Biochemist: The target is a DUF6193 family natural product biosynthesis protein from an unclassified Amycolatopsis: MVLYPEVEAAGTLLAAFRDVLGPDVHLEEMPAWPGRNVVARGRDRSVDTVLGSEKRVFLLQFWARRIHYASGQTADLAAAAGAARDWVAGATPDAMRAAWPFARFGDWADACERGEGVEYMWQQYFAYRDRAPQLVPLRRFIELAMAEPRLRSRYPFTSHGTLGLRPAAEPSPSLGVWVTPGRDGGFRVRGPDREEVRVPDAEAAVARVVSLIG

The starting binder is a nanobody, numbered sequentially along its chain: QVQLQESGGGLVQAGGSLRLSCATSTHISSDYAIAWFRQAPGKEREFVAVLIVEADITDYANSVKNRFTISRDNAKNTVYLQMNSLKPEDTAVYYCAAGNWAYFIRGFEEGFNWGQGTQVTVSS

Co-folded model of the target and the binder:
Amino acid sequence: MVLYPEVEAAGTLLAAFRDVLGPDVHLEEMPAWPGRNVVARGRDRSVDTVLGSEKRVFLLQFWARRIHYASGQTADLAAAAGAARDWVAGATPDAMRAAWPFARFGDWADACERGEGVEYMWQQYFAYRDRAPQLVPLRRFIELAMAEPRLRSRYPFTSHGTLGLRPAAEPSPSLGVWVTPGRDGGFRVRGPDREEVRVPDAEAAVARVVSLIG
Amino acid sequence: QVQLQESGGGLVQAGGSLRLSCATSTHISSDYAIAWFRQAPGKEREFVAVLIVEADITDYANSVKNRFTISRDNAKNTVYLQMNSLKPEDTAVYYCAAGNWAYFIRGFEEGFNWGQGTQVTVSS
């Protein structure tokens, strides 16, 4: 059974997208999975599309600048191509949800459109601080960090029970500060020079992180 | 954000096999890829293998094709790297990384969540 007869006929997924969209959308192919991917690009937006290998599905990822806004999947080539065209042409998350419901533009996309991705992530950490196993030991740190302008302006992430910060919602290197909760209500705080200090509580941890990032 | 823990590294003679595991803290959504990278002393980290989880799309570095196989067990939230016909050149710290599959295509390694690595040493 041929899963993608239109792609085989066109030769590549990019060519199949071109057949649907005509000449006015910039399309390129990335090196991974030759013939089975296509990137639509606009001024500061793009959509990656790849083919599934075992069943008919077009997998889409929607971007603005370097921030990932939404994911989607559909079995319909024209829908995949149309959603990609509309996004790179500047459609809002609301318009995308209305026209292309398979494209999952959610609250993160709305926050990013408003420039509030960092705030959104702190709100998520706060909302789940009593439930998510990786956040429960950090709950008091999270509460205090959100009251500190110099910390709440930085994007939080966690790895192996440790909280780190990076400058913004766009992917970038961390600031080199790491906060690890201890068993006694204290914390270990590591700085960019790899020096680690133990502090007795979350208030001291916040103060130490502020001193390290300036 | 998903947390990753590698295991299964060790010392093995050339021609031998090892299976590395990457346990994830949560169920991995269809948006995600799990990838293995490796870094030998004094060298840059390099791509080894990738799996786009829901679509079962895989790819491999040319240096490991036909010797390494990436696979998953959704019930255990674990991705495996089966390494056969090991060579001394495969000696490295192996890292698993997870994130939206488009970060892999775009090479945005800062967008991945990384494990801490597991050492594989292949003796001649």

Where do they meet?

Structural biologist: All structures and binding effects here are computed predictions, not laboratory measurements. The binder's CDR3 loop covers a largely hydrophobic patch that includes target W33, on a loop, and W63, on a strand. Binder R106 forms a salt bridge with target D48, while CDR2 lies against target W33 and S53.

Biochemist: With the starting binder as our reference, would D31->H and A55->T make the complex more or less stable?

Structural biologist: Less stable, by prediction. Binder D31 in CDR1 hydrogen-bonds to target S71 and pairs with target R104, while the backbone of binder A55 bonds to target S53. The variant cannot be placed reliably, so blaming the lost charge is only a guess.

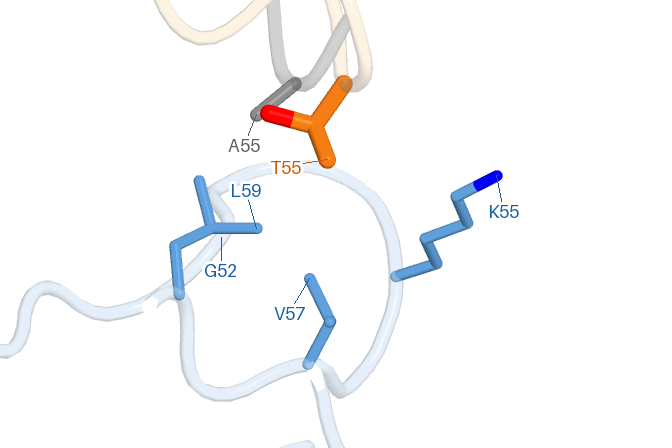
A55->T near target G52, K55, V57 and L59, with the old side chain gray, the new one orange and target residues blue. Each close-up shows one of several predicted models, with close polar atoms joined by dashes; the discussion ignores those that don't recur across predictions.

Biochemist: Would V50->W, N100->T and R106->L together alter binding?

Structural biologist: Yes, it is predicted to weaken. Binder V50 has no stable contact, but N100 hydrogen-bonds to target Q61 and H68. Leucine cannot reproduce the arginine's bonds to target S46 and D48, which may matter, though the variant's placement is uncertain.

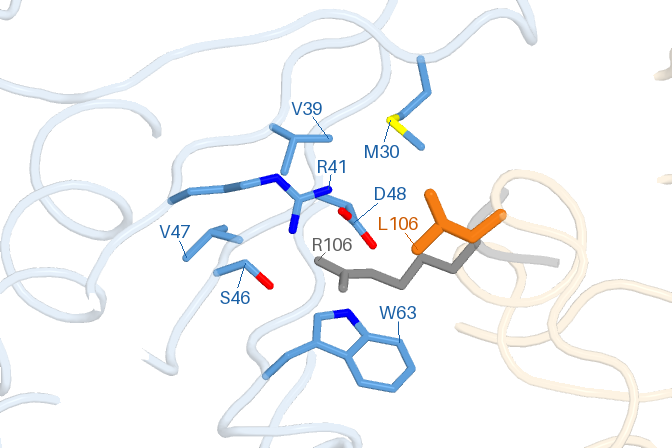
R106->L overlaid on the reference pose, near target R41, S46, D48 and W63.

Biochemist: Do A55->N, F104->I and E110->D reduce binding?

Structural biologist: Yes, in the prediction they do. Besides the backbone bond from binder A55, the reference has F104 against target W33 and E110 against target P171 and S172. No dependable arrangement emerges to show which change hurts.

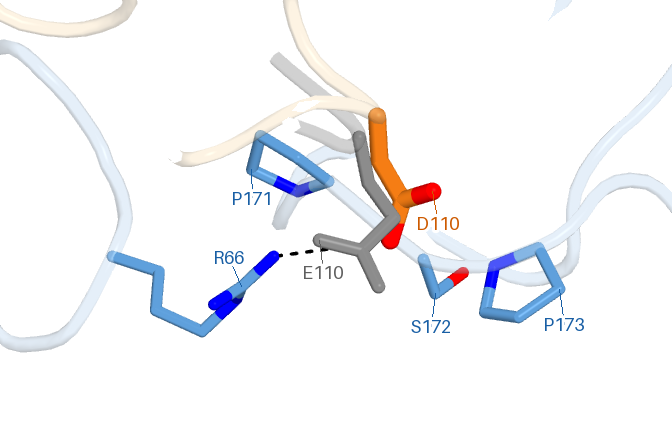
E110->D near target R66, P171, S172 and P173.

Biochemist: A colleague thinks N100->Q binds more poorly than the reference. Is that true?

Structural biologist: No, it is predicted to bind far more strongly, and it becomes the reference. The longer amide in CDR3 gives up the hydrogen bonds to target Q61 and H68 without finding a steady partner. Binder A102 trades target W63 for H68, and binder A55 gains a backbone-to-backbone bond with target S53. The loops may settle better, but the contacts do not explain so large a gain.

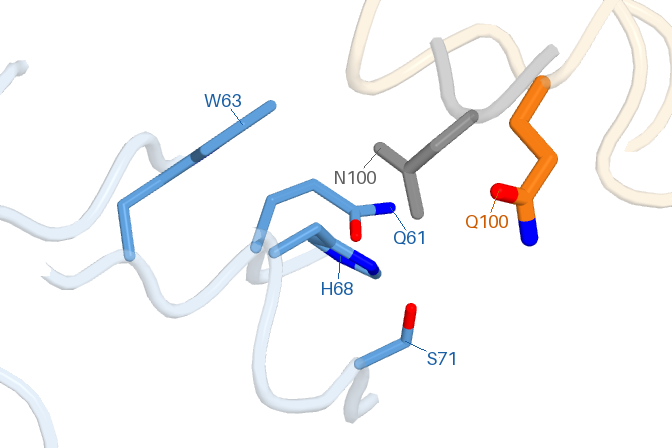
N100->Q near target Q61, W63, H68 and S71.

Biochemist: Suppose I57->V goes into that new reference. What happens?

Structural biologist: Predicted binding weakens sharply. This CDR2 isoleucine rests on target W33. Valine keeps that contact and adds target G52, but the backbone bond between binder A55 and target S53 disappears. Even a small trim may disturb how the loop sits.

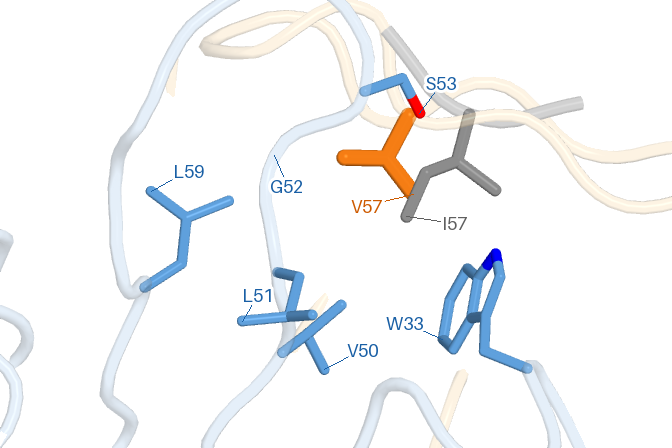
I57->V near target W33, G52 and S53.

Biochemist: With I57->S and F108->Y, would the complex be more or less stable?

Structural biologist: Much less stable, as modelled. Serine replaces hydrophobic packing against target W33 with a hydrogen bond, while tyrosine keeps the phenylalanine's contacts with target W63 and R66. Packing gained elsewhere apparently does not compensate, and this step cannot separate the two changes.

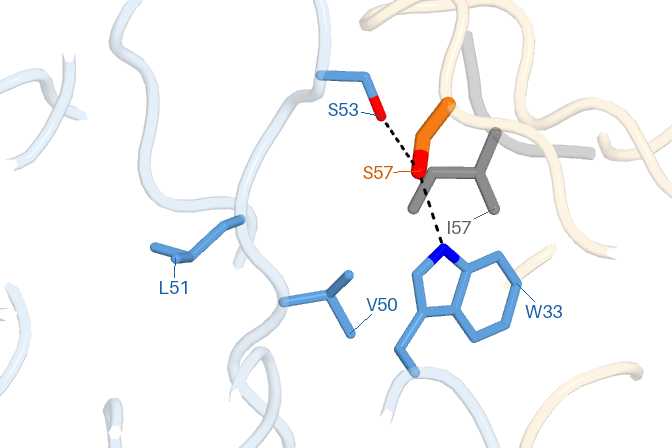
I57->S near target W33, V50, L51 and S53.

Biochemist: Would E110->D alone bind any differently from the reference?

Structural biologist: Yes, more weakly in the prediction. Neither acid holds a steady target contact here. Binder Q3 and E54 gain hydrogen bonds to target H160 and Q73, respectively, but binder A55 loses its backbone bond to target S53, suggesting an indirect effect.

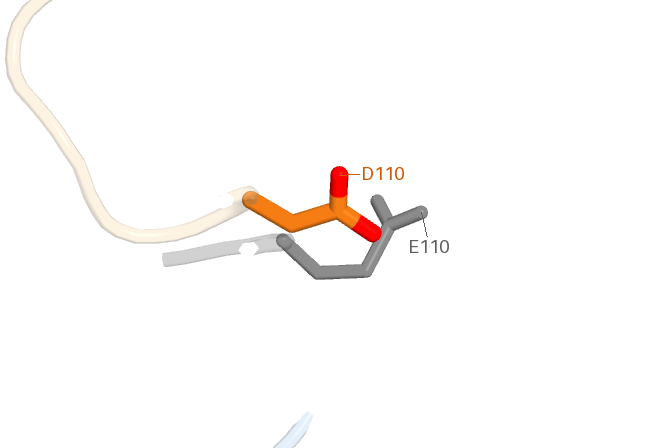
E110->D, with no target residue close enough to draw.

Biochemist: Do E54->F and I57->Y reduce binding?

Structural biologist: Yes, computed binding falls steeply. In the reference, binder E54 lies against target L59, and binder I57 against target W33. Two aromatic rings might crowd CDR2, but there is no trustworthy structure to confirm it.

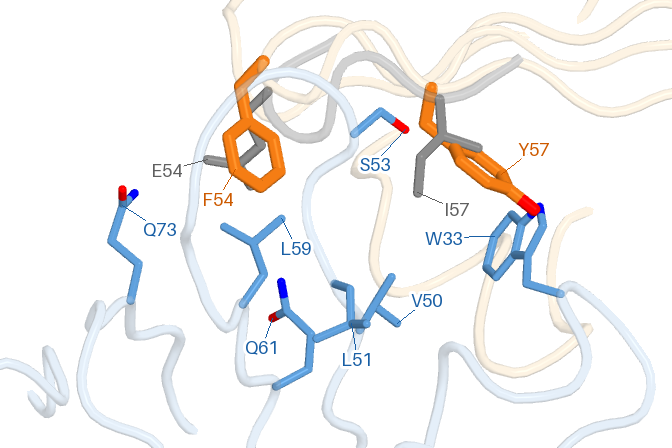
E54->F and I57->Y overlaid on the reference pose, near target W33, L59 and Q73.

Biochemist: My colleague expects D59->N to bind more poorly. Does it?

Structural biologist: Yes, the prediction agrees. Binder D59 in CDR2 both touches and hydrogen-bonds to target W33, and neutral asparagine keeps only the packing. The A55 backbone bond to target S53 also goes, although binder T58 gains one. The negative charge may help position this loop.

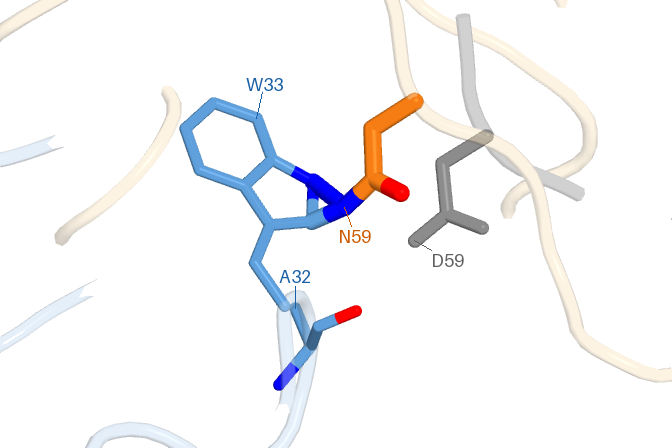
D59->N near target A32 and W33.

Biochemist: Suppose D59->G, Y103->W and I105->V are introduced together. What follows?

Structural biologist: Binding is expected to weaken greatly, and the variant finds no convincing placement. Binder Y103 normally fits against target W63, H68 and P171, and binder I105 against target M30, W33 and D48. Resizing both while removing the aspartate could disrupt packing around both target tryptophans.

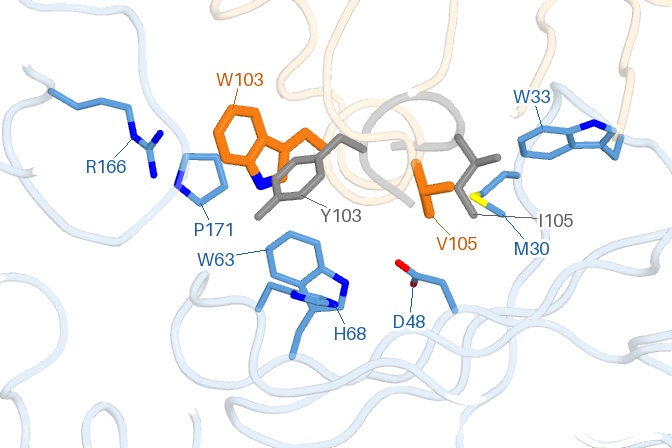
Y103->W and I105->V near target M30, W33, W63 and P171.

Biochemist: Would Y103->M, I105->H and R106->W make the complex more or less stable?

Structural biologist: Far less stable, by prediction. CDR3 gives up the tyrosine ring on target W63, an aliphatic group on target M30 and W33, and the charge paired with target D48. Any of these could matter, and the new contacts cannot be assigned reliably.

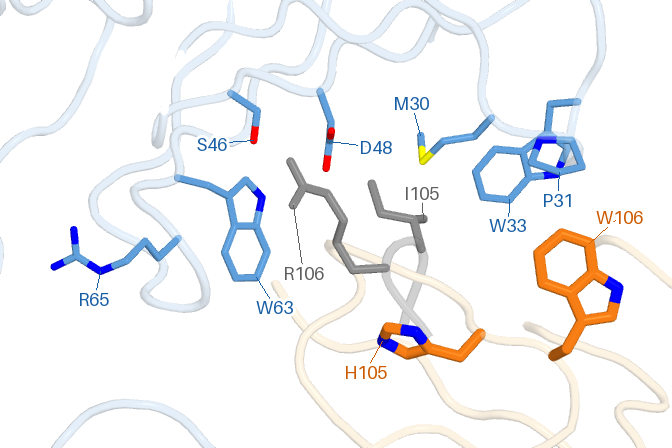
R106->W and I105->H overlaid on the reference pose, near target M30, W33, D48 and W63.

Biochemist: Would D59->E with W101->V bind any differently?

Structural biologist: Yes, more strongly as modelled, and both changes enter the reference. The binder shifts. Glutamate keeps the packing on target W33 and loses that hydrogen bond, but forms a salt bridge with target R36 and hydrogen bonds to target S53. Binder W101 lies against target V50, L59 and Q61, whereas valine only grazes the last two. The acid's longer reach plausibly helps, though the smaller valine may be what permits the shift.

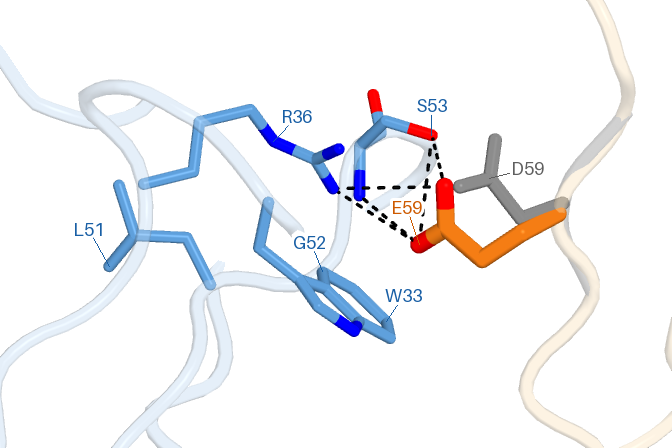
D59->E near target W33, R36 and S53, with the old binder overlaid on the new pose.

Biochemist: Do S30->E, A102->L and R106->Y reduce binding?

Structural biologist: Yes, the predicted loss is large. Binder S30 only brushes target R104, but A102 nestles among target Q61, W63 and H68, where leucine may not fit. Tyrosine also cannot form the salt bridge to target D48. Both explanations are inferences, since the variant's position is unresolved.

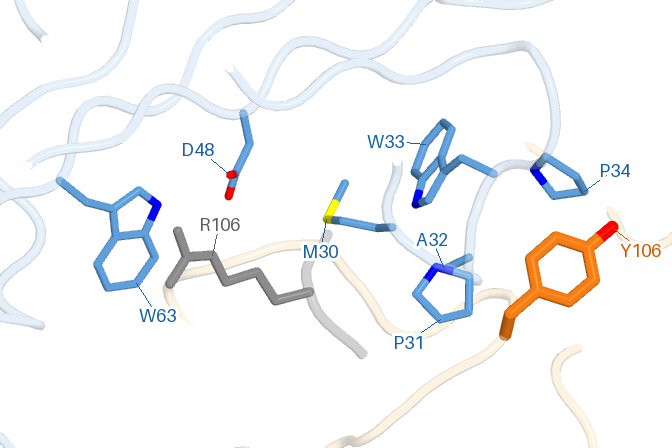
R106->Y overlaid on the reference pose, near target M30, W33, D48 and W63.

Biochemist: Is my colleague correct that I57->S, T58->K and G111->N together bind more poorly?

Structural biologist: No, predicted binding improves, and all three join the reference. Binder I57 now rests on target V57, and serine instead touches target G52 and hydrogen-bonds to target S53. Where threonine makes only glancing contact, binder K58 bonds to target S53 through its own backbone. Binder N111, unlike glycine, reaches target P171 and the backbone of target S172. Serine appeared in a losing pair earlier, so either the shifted pose suits it or its companions supply the gain.

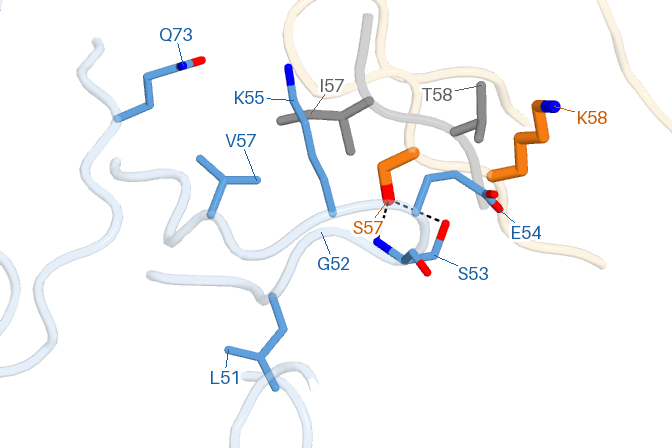
I57->S and T58->K near target G52, S53, E54 and V57.

Biochemist: Suppose N111->Y follows. What happens to binding?

Structural biologist: It is predicted to weaken markedly, with no reliable binding arrangement. The compact asparagine fits against target P171 while bonding to the backbone of target S172, and a bulky ring probably cannot do both.

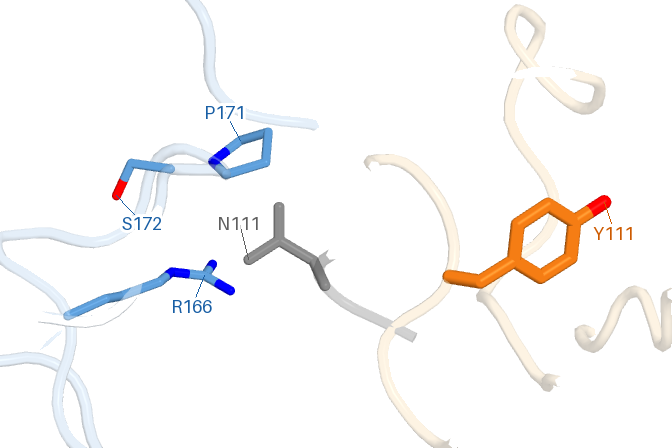
N111->Y overlaid on the reference pose, near target R166, P171 and S172.

Biochemist: Which design comes out best overall?

Structural biologist: The one carrying I57->S, T58->K, D59->E, N100->Q, W101->V and G111->N. Its interface is confidently modelled, and its predicted binding is far better than at the start. Its sequence is: QVQLQESGGGLVQAGGSLRLSCATSTHISSDYAIAWFRQAPGKEREFVAVLIVEADSKEYANSVKNRFTISRDNAKNTVYLQMNSLKPEDTAVYYCAAGQVAYFIRGFEENFNWGQGTQVTVSS

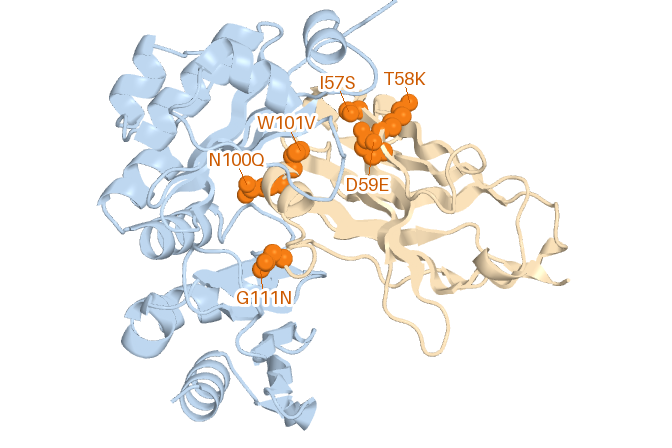
The whole final complex, with the target pale blue, the binder pale orange and side chains that differ from the start as orange spheres.

Biochemist: What does this target want from a binder?

Structural biologist: The predictions favor a hydrophobic CDR3 around the target's two tryptophans: binder F104 and I105 on target W33, and a small A102 with aromatic Y103 and F108 on target W63. Binder R106 supplies a positive charge for target D48. These positions changed only in combinations, so their individual importance is inferred. Glutamine at binder position 100 is the one gain isolated by a single change, and in the final design it hydrogen-bonds to target H68.

Around that core, the predictions favor polar contacts: a long acid at binder position 59 for target R36, binder S57 and the K58 backbone for target S53, and a compact amide at binder position 111 for target S172. They disfavor tyrosine at 111, a neutral amide at 59, shortening binder E110, and combinations that remove binder R106 or put aromatic rings at 54 and 57. Shrinking binder I57 is also disfavored while it rests on target W33, so that choice needs judging afresh once the pose moves.